Client: The target is an SMI1/KNR4 family protein from Actinomycetes: MPVSFSSTGPALDAARLDELAGPGLPAEYWNFMLANNGGALRESAHLPDDSSGTSVRAFLTVDDPQGPAGYDLAHYLKSYAGRYPQGFLPIGVDGSGNLILLDTGYEQPGSVWFWDHEAEADEDEPPRTDNITKIAESFAQFIATLTTELTDAQEEYIRQAAAEATFTPGTYKQDEPFTFD

The starting binder is a nanobody, numbered sequentially along its chain: QVQLVESGGGLVQPGGSLRLSCAASGFKSRTYILGWFRQDPGKEREFVAALQTPVDITAYADSVKGRFTISRDNAKNTLYLQMNNPKPEDTAVYYCARIRDFFLADLVSNADYWGQGTQVTVSS

Predicted structure:
């Protein structure tokens, strides 16, 4: 397993998952949730050779009493209702506001998609379909492909983005990443 | 285009309170991260607190946890920093900023829009 979790959700009741997400979830994801109940990664992970720049900070959890505003599935379902096309379940987040979506009936159930929040439709418009990209054929493939190792190209991209950042006076360095409460 | 305008700075006595505001406009996305940073003259700018919409996930620097509260107006794009029990070491210029990605690089280099800043002075 190239990724590891720093925390996972509490033991999950299968009936509760069915209640929130609907019955008939792709089996690989359903089994993952019953075994792991989402969780935060120790380090943000990404897909090698993915031009979309997909990264994952956490998989959404069910009924996590330690994180009321954190990565709770019910909270994301409510807050993002109607913002992505029908036939998807949000299953993960990155550090910038993008979603990882699981196809539950859109095109290829079980496939995993990236949802780009920067290209989202305006509030009174239907969800766009040109801001989603299939990034894995299955949930198991997605998990197995995630890595925390950067290629030379990815390191150069991160270096270039940091060099292009603009601020007024001073330089701030942070020794450790912050986590959301 | 994104614009951030801070207000509410001033002089405050230790143990008092002060509320900073950041009026935000021009966001393309309905999901964004706004934060407060601060800087003393001659020192590096440091992170204070951040809030991510729409779920309103918050984060705080250890030095302000329990004393400062970040929040926003649900009806408006206005970010607040409630500063309770300020200490002389909280004296700084406070900046509102939009953070693009909380985890890919250091927070200052991931902030792409900044306000002009507002001075907070805690009397000694």

Consultant: All structures and binding effects discussed here are predictions, not measurements.

Client: Does T31K disrupt the binder's association with the target?

Consultant: Yes, predicted association is severely disrupted. Thr31, in CDR1, hydrogen-bonds to the target's Tyr80, Arg83 and His117 and packs against Gly97. With lysine, no reliable pose emerges, perhaps because a long, positive side chain fits badly beside Arg83. The starting design remains the reference, meaning the best so far.

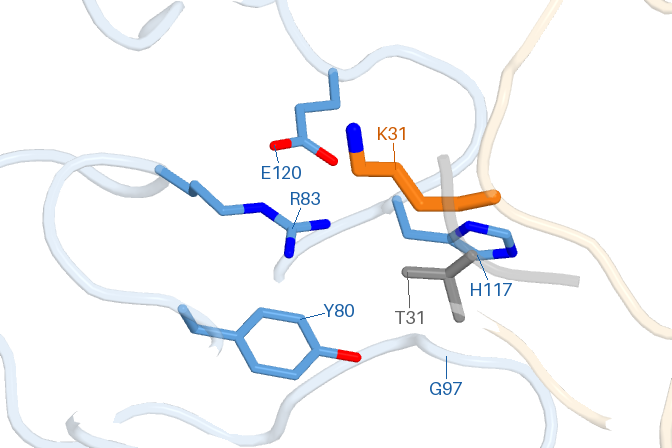
T31K near target Tyr80, Arg83 and His117, with the old side chain gray, the new one orange and target residues blue. These views use one predicted model apiece and draw its polar contacts as dashes; the discussion ignores those that don't recur across predictions.

Client: I'm curious whether R100Q leaves the target bound more firmly than the reference does.

Consultant: No, about as firmly, by prediction. Arginine and glutamine at this CDR3 position both merely graze the target's Gly95 and Ser96, so the charge seems to matter little. The pose shifts, but the reference stays.

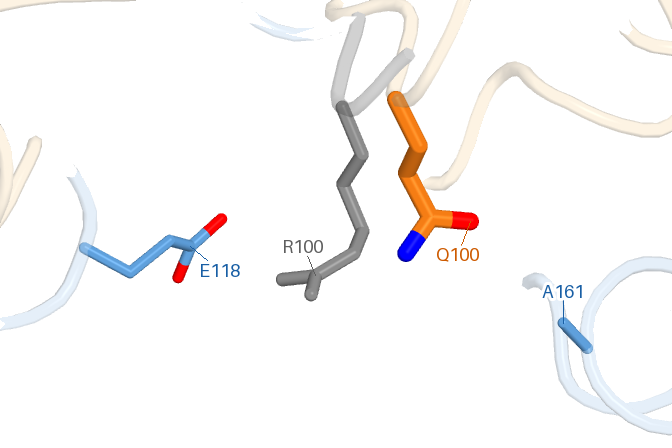
R100Q with target Glu118 and Ala161.

Client: Which direction does binding move with P54S?

Consultant: Upward, in the prediction. Pro54, in CDR2, packs against the target's helical Ser79 and Tyr80. Serine keeps the Tyr80 contact and hydrogen-bonds to Arg83 and, through its backbone, to Ser79. Proline has neither a hydroxyl nor a backbone NH, which may explain the gain, even though binder Ser29 loses its hold on target His117. This mutant becomes the reference.

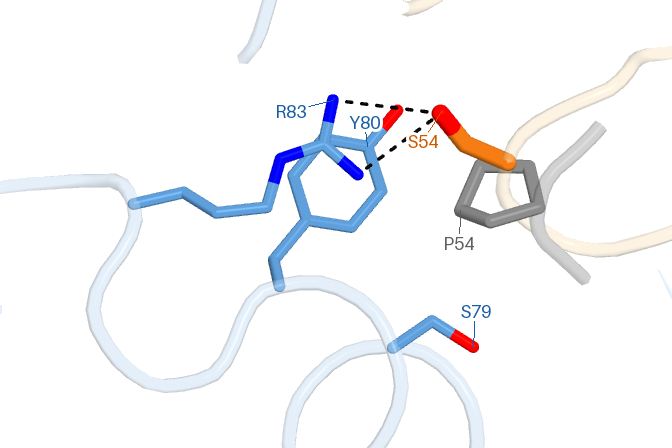
P54S beside target Ser79, Tyr80 and Arg83.

Client: Is the D101L mutant a weaker or stronger partner for the target?

Consultant: Much weaker, the prediction suggests. Asp101, in CDR3, rests against the target's Gly95, and leucine leaves no dependable pose. That lone contact doesn't explain so large a loss, though aspartate might help shape the binder's loop.

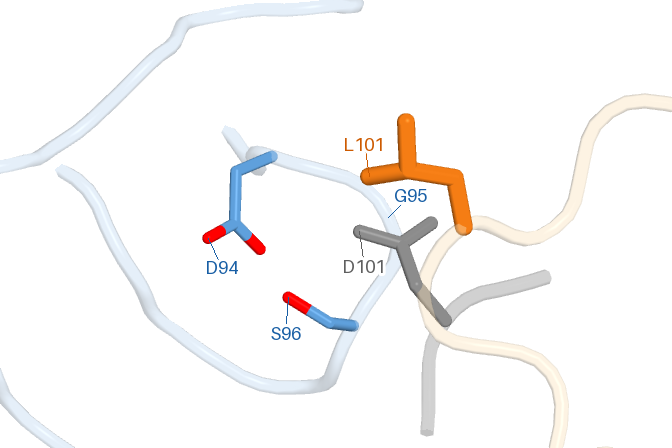
D101L beside target Asp94, Gly95 and Ser96.

Client: Suppose T31I were present. Would this become a poorer binder?

Consultant: Yes, it is predicted to be far poorer, with no convincing pose. In the reference, Thr31 hydrogen-bonds to the target's Arg83 and, through its backbone, to His117. Isoleucine is branched like threonine but larger and without a hydroxyl, so branching alone appears insufficient.

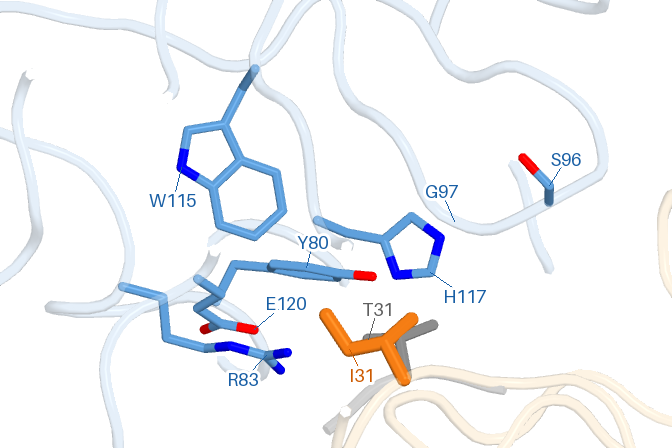
T31I laid onto the reference pose, near target Tyr80, Arg83 and His117.

Client: Does S54D disrupt association?

Consultant: Yes, modelled association weakens. Aspartate forms a salt bridge with the target's Arg83, but the pose moves, and serine's Tyr80 packing and backbone bond to Ser79 disappear. The charge pair apparently cannot repay the lost fit against the helix, so Ser54 stays.

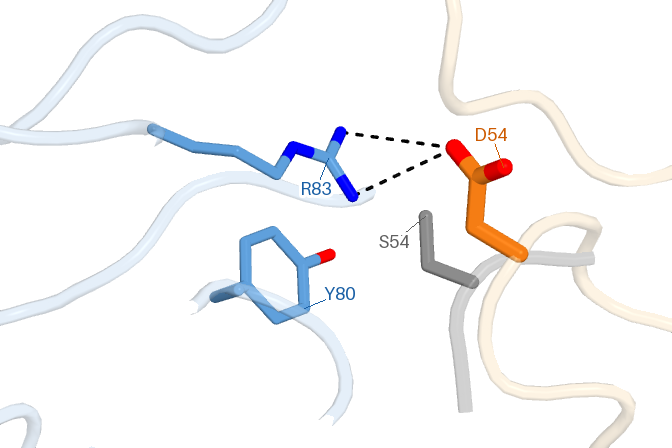
S54D with target Tyr80 and Arg83.

Client: I'd appreciate your insight on V55A. Is the target held more firmly than by the reference?

Consultant: No, less firmly, as computed. Val55, in CDR2, packs against His75 and Tyr76 on the target's helix. Alanine keeps a backbone hydrogen bond to His75 and still touches Tyr76, but the His75 packing goes and the pose shifts. A single methyl group probably covers too little of these rings.

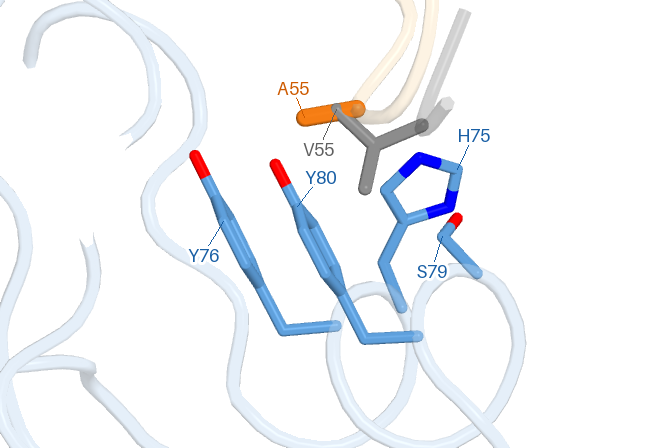
V55A against target His75, Tyr76, Ser79 and Tyr80.

Client: Which way does binding go with F102R?

Consultant: Downward, according to the prediction. Phe102, in CDR3, makes a backbone-to-backbone hydrogen bond with the target's Gly95 and packs against Phe180. Arginine preserves the bond but loses the aromatic contact, and neighboring binder Phe103 comes away from target Asp94. A nonpolar ring seems to suit this spot better than a charge.

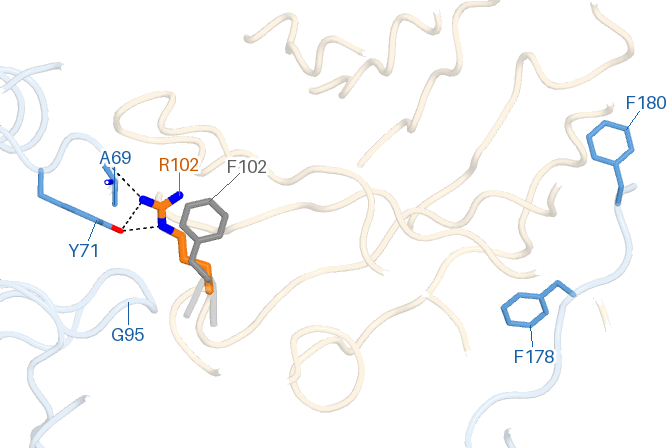
F102R with target Tyr71, Gly95, Phe178 and Phe180.

Client: Does D106Q make a weaker or stronger partner?

Consultant: Stronger, it appears from the prediction. Asp106, in CDR3, only brushes the target's Tyr172 and Gln174, whereas glutamine packs against Tyr172 in an adjusted pose. A longer, neutral side chain plausibly lies more comfortably on the ring, and shedding a negative charge may help against this acidic target. The reference now carries P54S+D106Q.

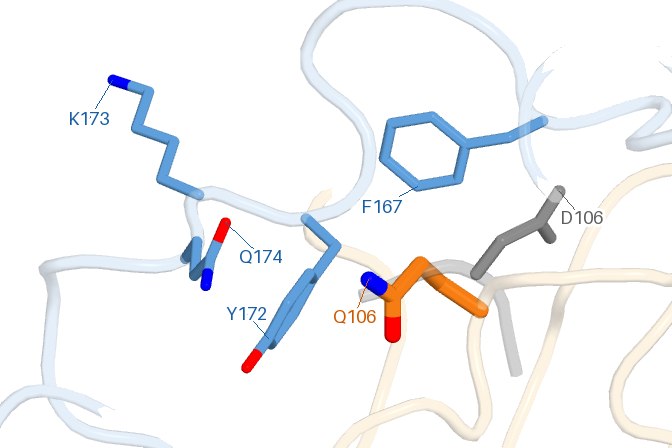
D106Q near target Phe167, Tyr172 and Gln174.

Client: Suppose we had T31S. Would the binder be poorer?

Consultant: Yes, poorer in the prediction. Serine keeps threonine's hydrogen bonds to the target's Tyr80, Arg83 and His117, and both it and binder Ser29 gain contacts with His117, so the contacts don't account for the decline. The pose does shift, and threonine's methyl group may help hold the hydroxyl in place. Thr31 stays.

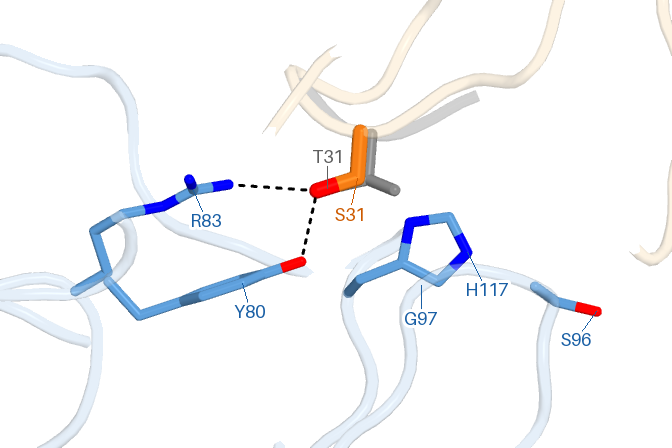
T31S among target Tyr80, Arg83, Gly97 and His117.

Client: Does L107W disrupt the association?

Consultant: Yes, it is expected to weaken. In the reference, Leu107 of CDR3 has only a glancing contact with the target's Ala165. Tryptophan finds no lasting contact, and in the altered pose binder Arg30 stops packing against target Glu120. The large ring seems to disturb the fit while adding nothing.

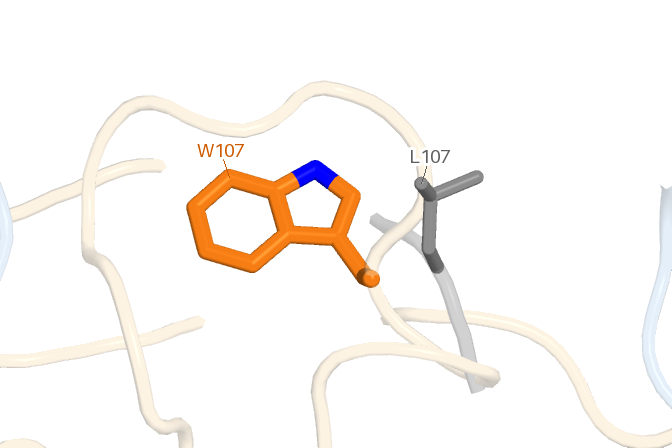
L107W with the reference binder laid onto the new pose and no target residue near enough to draw.

Client: I'm curious whether T31L holds the target more firmly than the reference does.

Consultant: No, far less firmly by prediction, and no credible pose is found. Leucine cannot make threonine's side-chain hydrogen bonds to the target's Tyr80 and Arg83. Lysine, isoleucine and leucine all lose the pose while serine retains one, which suggests that this site needs a small residue with a hydroxyl.

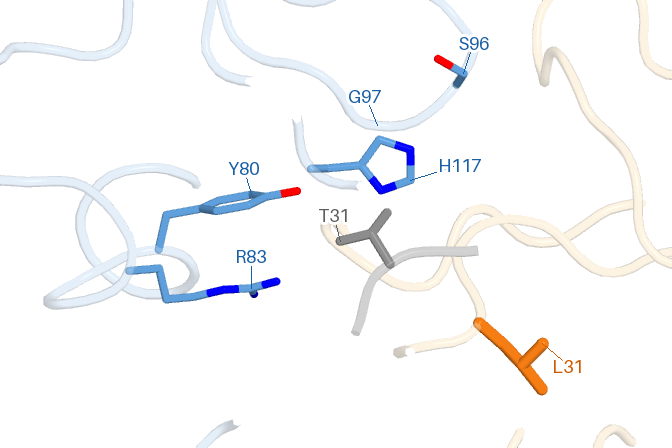
T31L laid onto the reference pose, near target Tyr80, Arg83 and His117.

Client: Where does binding move with F103R?

Consultant: Sharply downward, as modelled. Phe103, in CDR3, nestles among the target's Arg57, Tyr71, Asp94 and Gly95. Arginine leaves that site and touches Ser55 instead, possibly repelled by Arg57. As the pose changes, binder Thr31 and Val55 lose hydrogen bonds to target Tyr80 and His75, and binder Asp101 leaves Gly95. The phenyl ring therefore looks like an anchor for the wider interface.

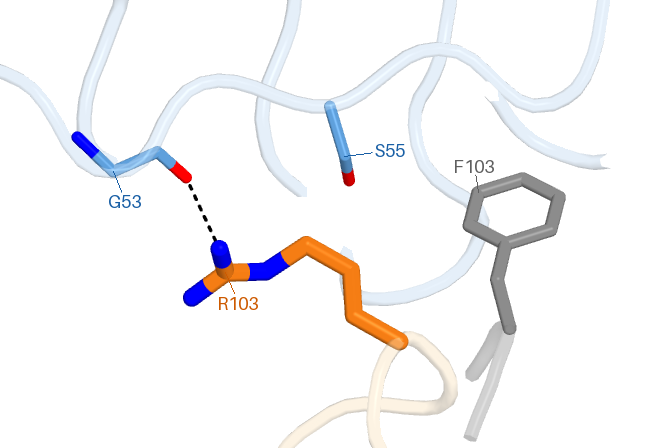
F103R with the reference binder laid onto the new pose, near target Gly53 and Ser55.

Client: Is the L107N mutant a weaker or stronger partner?

Consultant: Stronger, the prediction indicates. Where leucine only skims the target's Ala165, asparagine packs against Gln174 and hydrogen-bonds to it. The pose adjusts, and binder Val55 gains contact with target Tyr80. Given the tryptophan result, this position seems to reward a compact polar partner for Gln174 over hydrophobic bulk. L107N joins the reference.

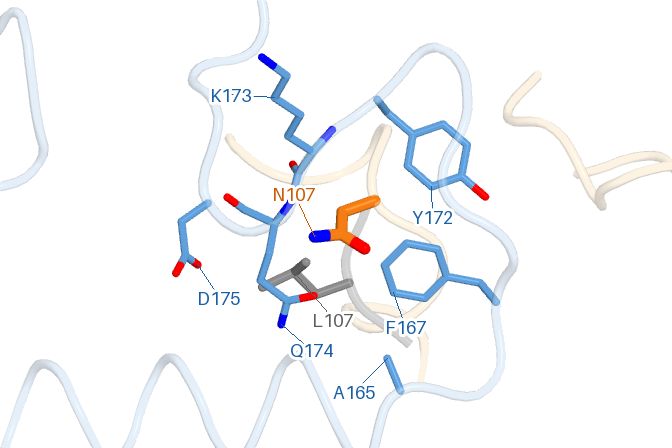
L107N near target Ala165, Tyr172 and Gln174.

Client: If L104A were present, would this be a poorer binder?

Consultant: Yes, a poorer one is predicted. Leu104, in CDR3, lightly touches the target's Asp175 and Pro177, while alanine makes no consistent contact and the pose moves. Such faint contacts explain little, so leucine may also support the binder's own loop. The reference is unchanged.

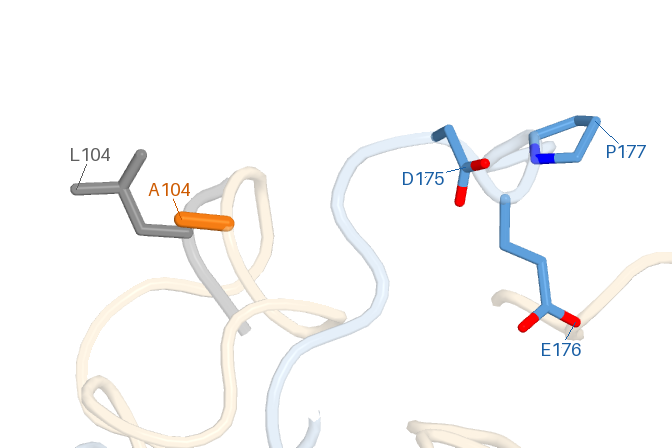
L104A near target Asp175, Glu176 and Pro177.

Client: Which design comes out best overall?

Consultant: The one carrying P54S+D106Q+L107N. It is predicted to bind far better than the start, and its modelled interface is confident. Its sequence is: QVQLVESGGGLVQPGGSLRLSCAASGFKSRTYILGWFRQDPGKEREFVAALQTSVDITAYADSVKGRFTISRDNAKNTLYLQMNNPKPEDTAVYYCARIRDFFLAQNVSNADYWGQGTQVTVSS

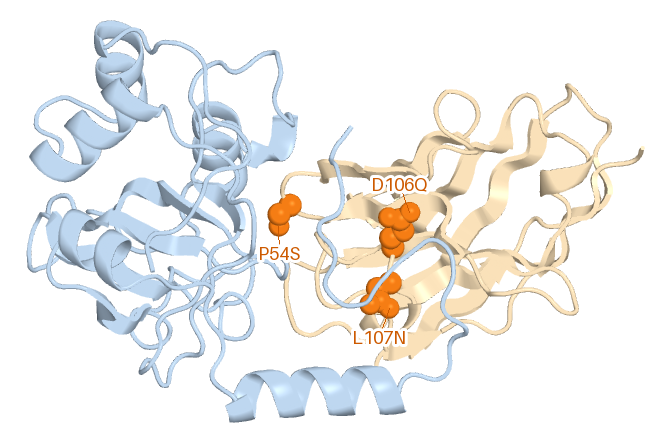
The final complex, with the target pale blue, the binder pale orange and side chains that differ from the start as orange spheres.

Client: What does this target want from a binder?

Consultant: The predictions favor two anchors. Binder Thr31 sets a small hydroxyl-bearing side chain against the target's Tyr80 and Arg83 and bonds through its backbone to His117, while adjacent Arg30 forms a salt bridge with target Glu120. Binder Phe103 places an aromatic ring among target Arg57, Tyr71, Asp94 and Gly95, with binder Asp101 and Phe102 also meeting Gly95.

Along the target's helix, they favor a small, neutral hydrogen-bonding serine at binder position 54 and valine's nonpolar bulk at 55. At the target's Tyr172 and Gln174, they favor neutral amides, the binder's Gln106 and Asn107. Binder position 100 tolerates arginine or glutamine.

They argue against larger side chains at binder position 31, leucine at 101, arginine at 102 or 103, aspartate at 54 and tryptophan at 107, and against trimming Thr31 to serine or Val55 or Leu104 to alanine.